Target, BTB and MATH domain-containing protein 42 from Ditylenchus destructor: MLEYMYSGVVKNEVMEELAPNLLPLADKYIVISLKEMCEIFLASKLTTANVLEAAMFADRYSAAKLKKACINRFAIDGRAILQSREWEDLKIKDKDFANELLELMINDQPNFGDM

Starting nanobody: QVKLEESGGGLVQAGGSLRLSCAASGRTDIINAMGWFRQTPGKERELVAAITFLLSITHYADSVKGRFTISRDNAKSTVYLQMNSLKPEDTAVYYCAALDMGADRLYWGPGTQVTVSS

The two are predicted to dock like this:
């Protein structure tokens, strides 16, 4: 049975039985692909002025790739971002998320703690 | 919990134009992007155009670039596809889709037929 299942004939029987279930799986692939495409597009348009709004969006909607891009941008533009009105607004709007961003930036710099 | 309704499909001569509309209702606050897919019999659904709600970033399939324009009316939770210079190969059922990234869920409209005659 197990050897037969790996041989292809059992695979064909399994595929026929699973055919009604493959439609939900096809939707899952479309969702994954579209979500990744949207994250890549948004990441490509990050600026100092919009990166915090994008980070809040990514956190709220579990857009992990976009969130990482925002953190990387934060590390590059950190001084300008921390001096911005958008940063002051974030600290008022969501202090815990602002603290999380700072911690993520520090933890992504492994040389920081060796000294 | 999100309902999508398409309109604007129909029969048009090659070289003509159509404008599709997709109205979203229900929990529209969870929608992060919307777009249009199309499907011909025997083929998989193909992404035609998409727009993100954050920053309004648009994307188009190569086959429609320069001919199709996606746009959004934020006040009405409605997305439009302006289709110009239509070709017979654009003939398909067009589906509106809305993405909820937080739930990893895609909502679909019932589809609207676009037929381009030569």
């Amino acid at each position: 049975m197990l050897e037969y299942m790996y041989s292809g004939v059992v695979k064909n029987e399994v595929m026929e039985e699973l055919a009604p279930n493959l439609l939900p799986l096809a939707d899952k692939y479309i969702v994954i692909s579209l979500k990744e495409m949207c994250e890549i597009f948004l990441a490509s348009k990050l600026t100092t002025a919009n990166v915090l709004e994008a980070a809040m969006f990514a956190d709220r909607y579990s857009a992990a790739k976009l969130k990482k891009a925002c953190i990387n941008r934060f590390a590059i533009d950190g001084r300008a971002i921390l001096q911005s009105r958008e940063w002051e607004d974030l600290k008022i709007k969501d202090k815990d998320f602002a603290n999380e961003l700072l911690e993520l930036m520090i933890n992504d710099q492994p040389n920081f703690g060796d000294m | 919990q999100v309902k999508l309704e398409e309109s604007g499909g129909g029969l048009v001569q090659a070289g003509g134009s159509l404008r599709l509309s997709c109205a979203a209702s229900g929990r529209t606050d969870i929608i992060n992007a919307m777009g249009w897919f199309r499907q011909t019999p025997g083929k998989e659904r193909e992404l035609v155009a998409a727009i993100t709600f954050l920053l309004s970033i648009t994307h188009y399939a190569d086959s429609v670039k320069g001919r199709f324009t996606i746009s959004r009316d934020n006040a009405k939770s409605t997305v439009y596809l302006q289709m110009n210079s239509l070709k017979p190969e654009d003939t398909a059922v067009y589906y509106c889709a809305a993405l909820d990234m937080g739930a990893d869920r895609l909502y679909w409209g019932p589809g609207t037929q676009v037929t381009v005659s030569s």

The site is mostly helical. The binder's CDR2 covers target C38, F41 and L42, CDR1 meets target F57 and Y61, and CDR3 and the framework lie along target D27 to C38. Residues are numbered sequentially along each chain, not by an antibody scheme. Every structure and every effect on binding described here comes from computation, not measurement.

The first mutant changes N to G at position 32, L to M at 55 and L to I at 99, and computed binding drops sharply. The original residues meet target F57 and Y61, L42 and N50, and L34 and K35, respectively. The mutant cannot be placed reliably, so the cause is unresolved.

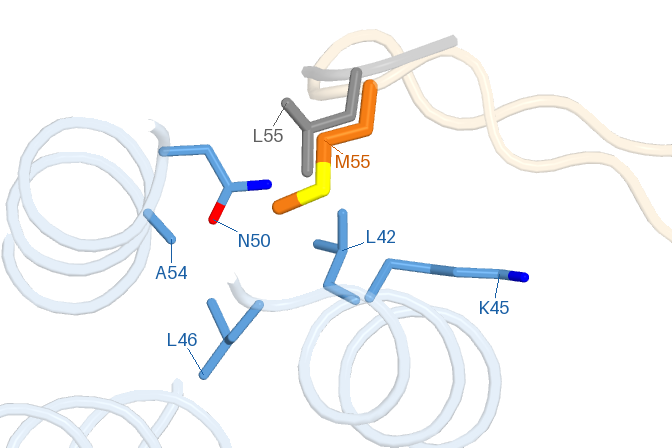
L to M at position 55 near target L42, N50 and A54, with the old side chain gray, the new one orange and target residues blue. Only one of the repeated predictions is pictured each time, with dashes for its possible hydrogen bonds; the discussion ignores those that don't recur across predictions.

With D to S at position 29, N to D at 32 and I to S at 57, computed binding again goes far down. No dependable pose emerges. Serine may be too small and polar to replace binder I57 against target F41 and K45, though the other mutations could also contribute.

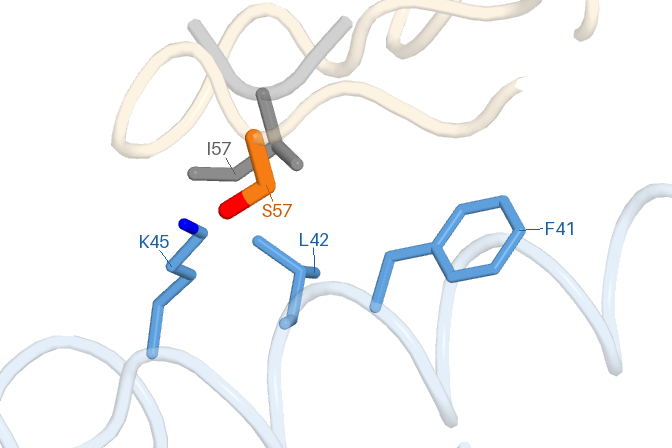
I to S at position 57, beside target F41, L42 and K45.

A to M at position 33 raises computed binding, giving the best design so far. Alanine only grazes target C38, whereas methionine reaches L34, C38 and F41, so the longer nonpolar chain probably fills unused space. Nearby, binder N32 loses contact with target F57 and gains a hydrogen bond to Y61.

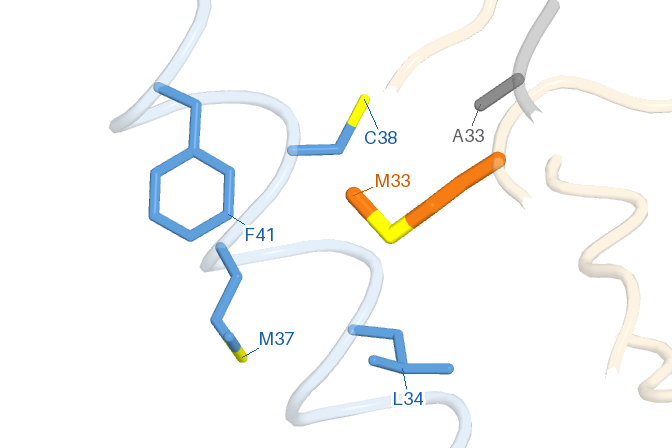
A to M at position 33, with target L34, M37, C38 and F41.

Adding H to F at position 59, L to Y at 99 and M to L at 101 sends computed binding steeply down. Binder H59 rests on target M37 and F41, while binder L99 and M101 both meet target K35. The replacements are largely hydrophobic, so shape may be the problem, but there is no trustworthy pose to check.

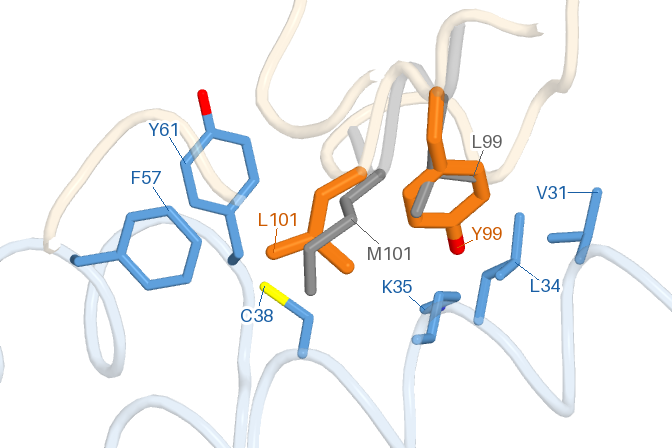
M to L at position 101 and L to Y at 99, laid onto the earlier pose near target L34, K35 and C38.

Computed binding goes up with I to S at position 30, A to L at 50 and L to W at 55, and all three are kept. Tryptophan retains leucine's contacts with target L42 and N50, extends to K45 and A54, and hydrogen bonds to E53, as suits a broad ring bearing an NH donor. Binder L50 newly reaches target L34 and M37, and binder S30 brushes target Y61. The gain cannot be assigned to one mutation.

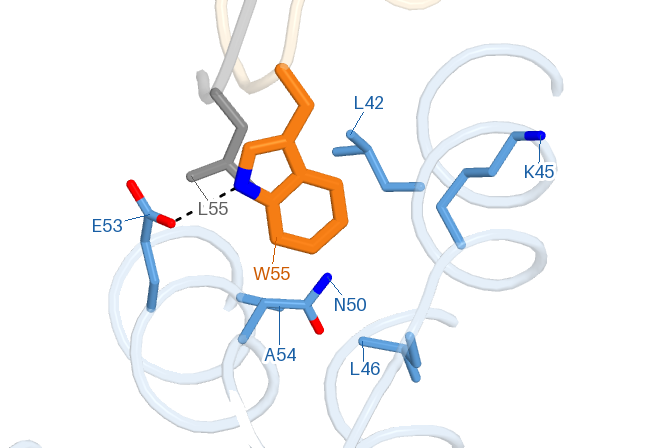
L to W at position 55, among target L42, K45, N50, E53 and A54.

M to D at position 101 with D to Q at 104 lowers computed binding greatly. The mutant has no reliable pose, but two costs are plausible. Aspartate puts a charge where methionine lies against target K35, C38 and F57, and neutral glutamine cannot keep the salt bridge from binder D104 to target K35.

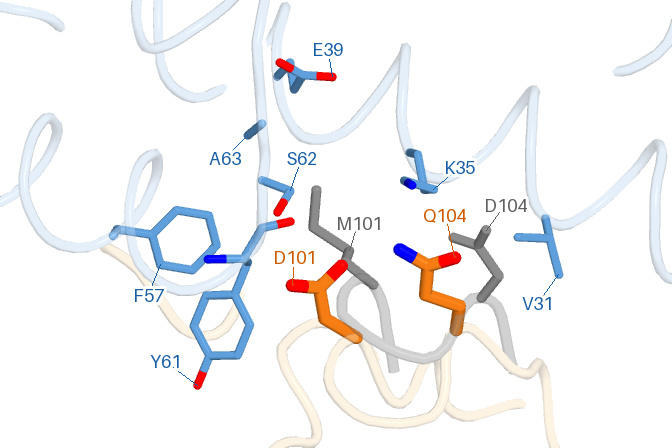
M to D at position 101 and D to Q at 104, laid onto the earlier pose near target K35, E39 and F57.

The mutant with L to Y at position 54, G to F at 102 and L to P at 106 shows a large fall in computed binding. It replaces leucines at opposite ends of the site, one against target L42, E53 and F57 and the other against target I30 and V31, and enlarges a glycine that skims target Y61. Without a credible pose, these effects cannot be separated.

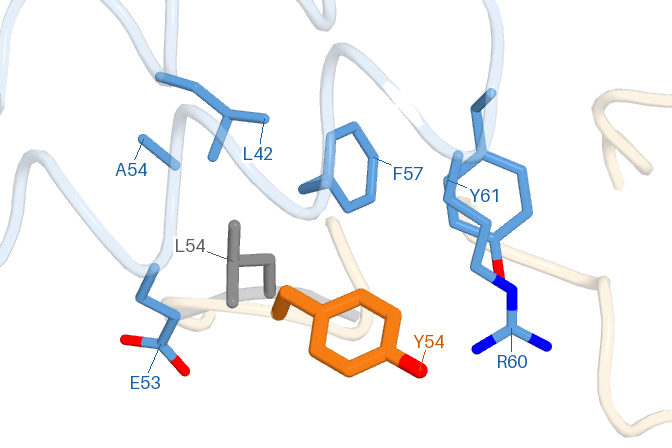
L to Y at position 54, laid onto the earlier pose near target L42, E53 and F57.

L to V at position 54, alone, takes computed binding far down. The complex is no longer modelled with confidence. Valine is also hydrophobic but one carbon shorter, which suggests that this position needs enough reach to span target L42, E53 and F57.

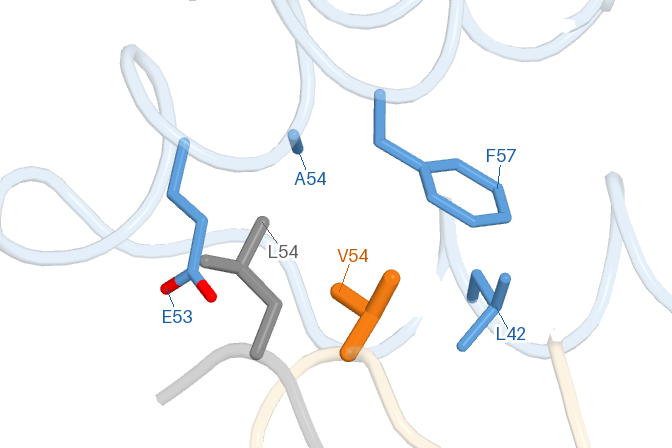
L to V at position 54, with target L42, E53, A54 and F57.

After L to D at position 99, computed binding falls heavily. Leucine sits against target V31, L34 and K35, and no stable placement is found for the mutant. Burying a carboxylate beside nonpolar side chains probably costs more than the nearby lysine can repay.

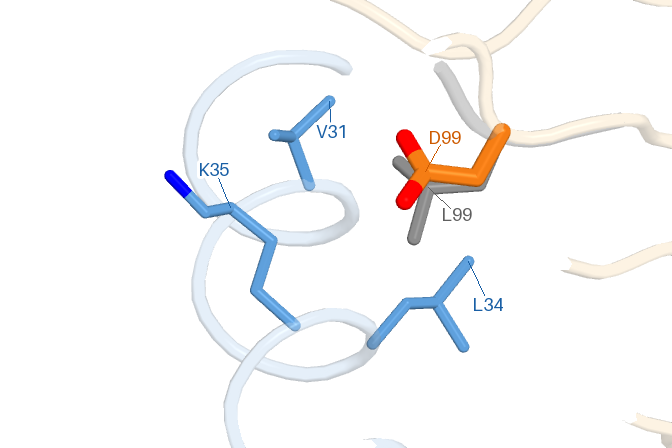
L to D at position 99, laid onto the earlier pose beside target V31, L34 and K35.

G to A at position 102 with D to S at 104 leaves computed binding about level, and neither is kept. Alanine makes fuller contact with target Y61, and serine replaces the salt bridge to target K35 with a hydrogen bond. Binder M101 also gains a backbone hydrogen bond to that lysine. The salt bridge thus seems replaceable, at least in this combination.

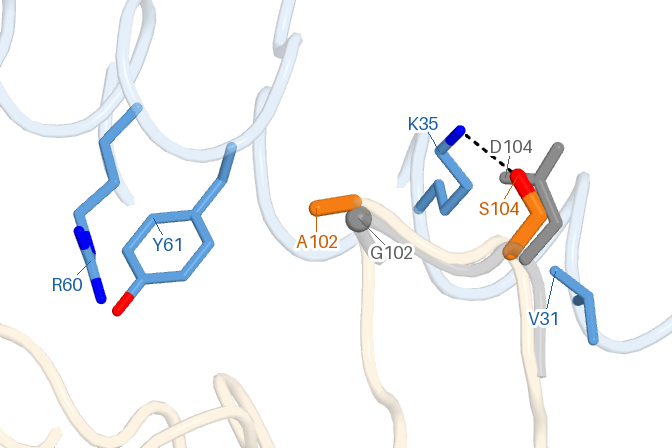
D to S at position 104 and G to A at 102, with target V31, K35, R60 and Y61.

With T to I at position 52 and A to K at 103, computed binding rises, and this becomes the best design so far. Threonine meets target F41, whereas isoleucine also covers C38 and L42. Elsewhere, binder S30 gains a backbone hydrogen bond to target Y61. Position 103 makes no lasting contact before or after, so the better nonpolar fit at 52 is the likelier cause, although it is not isolated.

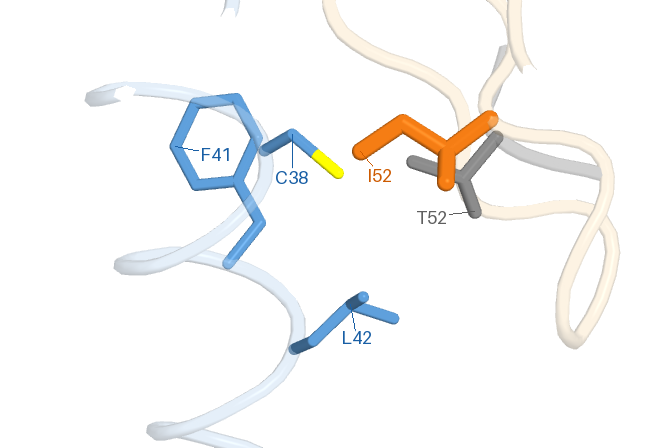
T to I at position 52, beside target C38, F41 and L42.

L to W at position 106 brings computed binding sharply down. Leucine lies against target D27, I30 and V31, while tryptophan meets V31 and L34 in a shifted pose. Binder framework residues F37 and L47 lose their contacts with target I30 and M37, suggesting that the large ring pushes this end of the interface apart.

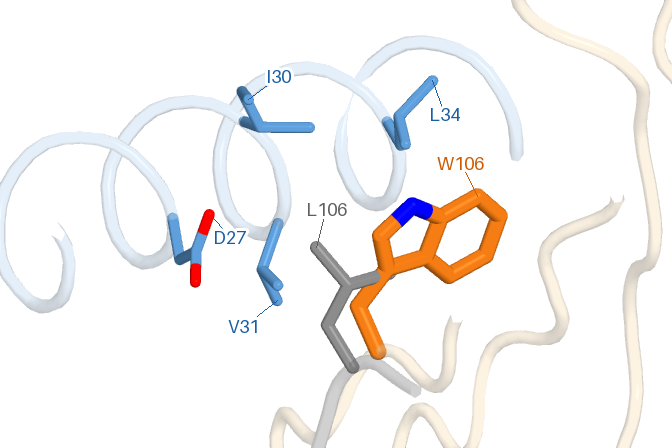
L to W at position 106, with target D27, I30, V31 and L34.

Computed binding holds roughly steady with I to F at position 31, N to T at 32 and L to I at 54, which are not carried forward. The pose moves, position 31 loses its faint contact with target Y61, and position 32 keeps target Y61 but leaves F57. Isoleucine preserves leucine's contacts with target L42, E53 and F57, so valine's earlier failure more likely reflects size than branching.

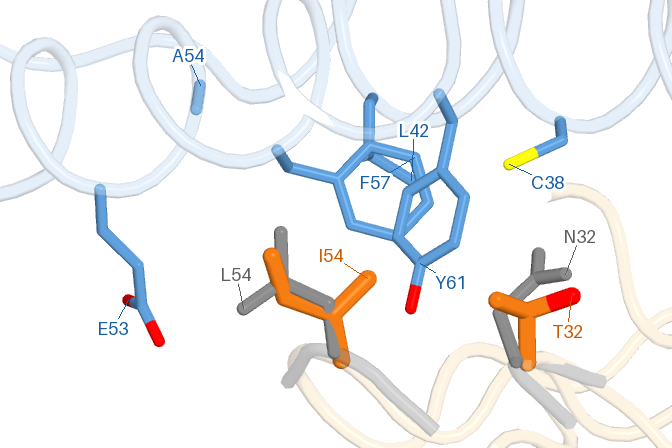
L to I at position 54 and N to T at 32, near target L42, E53, F57 and Y61.

I to V at position 52 makes little difference to computed binding, and isoleucine stays. Valine gives up target F41 but still touches C38 and L42. Nonpolar contact with those residues may be enough here.

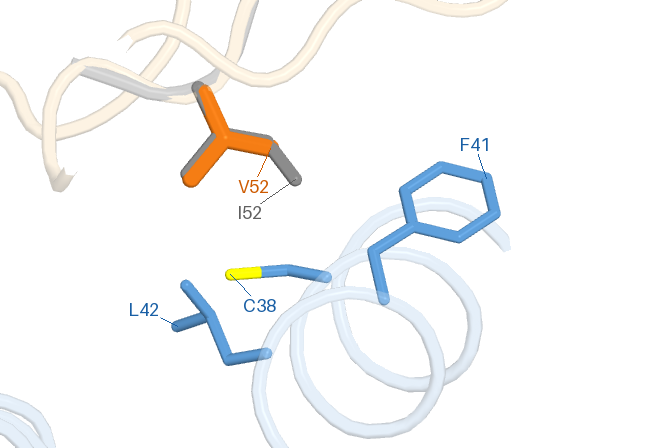
I to V at position 52, beside target C38, F41 and L42.

D to G at position 29 with S to D at 30 leaves computed binding essentially unchanged, and the mutant is set aside. Backbone hydrogen bonds to target R60 and Y61 persist, and the new aspartate forms a salt bridge with R60. The contacts do not explain why this brings no gain, though competition from water often weakens such pairs.

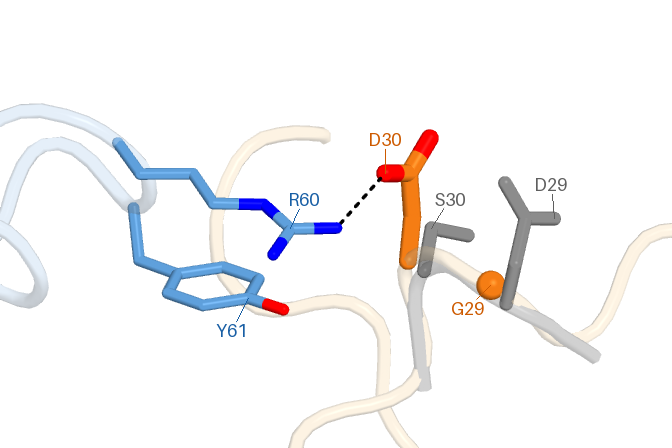
S to D at position 30 and D to G at 29, with target R60 and Y61.

For L to H at position 54, I to L at 57 and M to F at 101, computed binding goes down. Each position keeps its partners, and phenylalanine adds target F57 and a backbone hydrogen bond to K35. However, the pose shifts: binder S30 loses its hydrogen bond to target Y61, and binder N32 and F37 separate from target F57 and I30. These losses may outweigh the local gains.

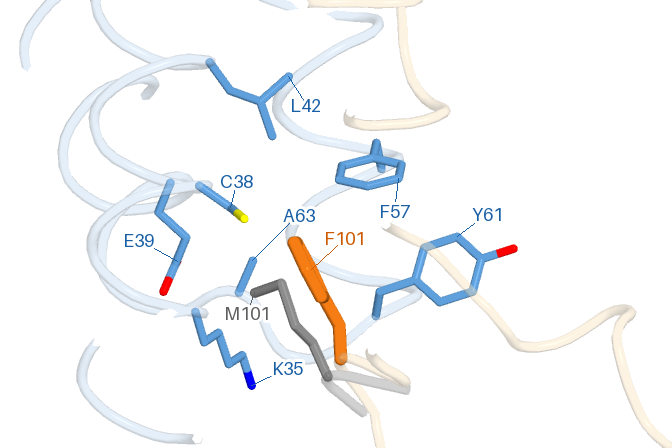
M to F at position 101, among target K35, C38, F57 and Y61.

M to S at position 33, M to Y at 101 and L to N at 106 together cause a large drop in computed binding. In a displaced pose, tyrosine keeps methionine's partners and adds target F57. Serine, though, loses target L34 and C38, and asparagine loses target D27, I30 and V31. Uncovering these mostly nonpolar patches is a plausible cause.

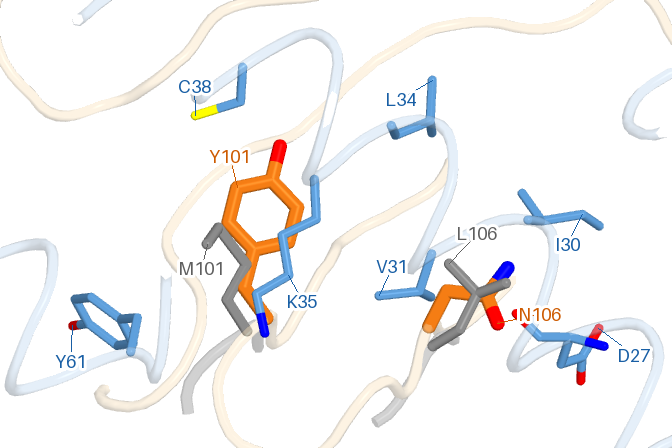
M to Y at position 101 and L to N at 106, with target I30, V31, K35, C38 and Y61.

I to L at position 57, alone, gives about the same computed binding and is not kept. Both isomers rest against target F41, L42 and K45. The earlier loss in a mutant containing this mutation therefore more likely comes from histidine at 54, phenylalanine at 101 or their combination.

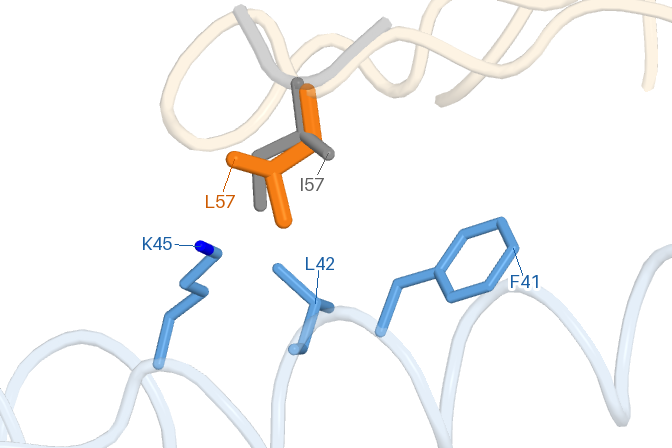
I to L at position 57, beside target F41, L42 and K45.

The best design overall carries I to S at position 30, A to M at 33, A to L at 50, T to I at 52, L to W at 55 and A to K at 103. Its computed binding is far above that of the start, and its interface is predicted with confidence.

Final nanobody: QVKLEESGGGLVQAGGSLRLSCAASGRTDSINMMGWFRQTPGKERELVALIIFLWSITHYADSVKGRFTISRDNAKSTVYLQMNSLKPEDTAVYYCAALDMGKDRLYWGPGTQVTVSS

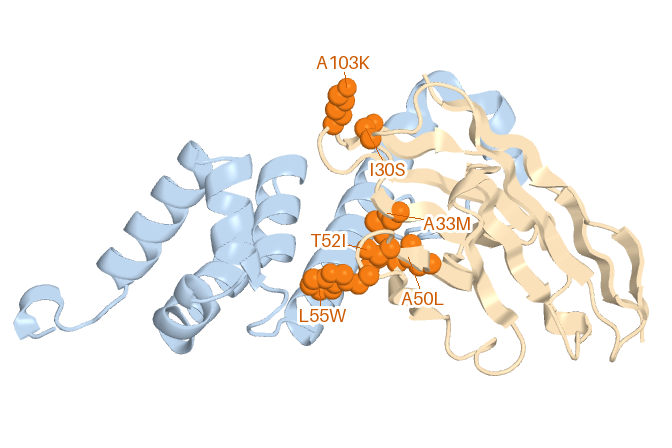
The whole final complex, with the target pale blue, the binder pale orange and side chains that differ from the start as orange spheres.

The predictions favor close hydrophobic coverage of target L34, C38, F41, L42 and F57. On the binder, this means methionine at 33, isoleucine or valine at 52, and leucine or isoleucine at 54 and 57. Tryptophan at 55, introduced alongside other mutations, extends that surface and hydrogen bonds to target E53. In CDR3, the favored residues are L99, M101 and L106, while binder framework residues F37, L47 and W108 hold the stretch from target D27 to M37.

Polar contacts appear more flexible. Aspartate or serine at binder position 104 can engage target K35, and positions 29 and 30 make backbone hydrogen bonds to target R60 and Y61 with no evident benefit from an added salt bridge. The predictions most clearly disfavor shortening position 54 to valine, placing aspartate at 99 and enlarging 106 to tryptophan. Less directly, the combined mutants argue against small polar residues at 33, 57 and 106, and against replacing methionine at 101.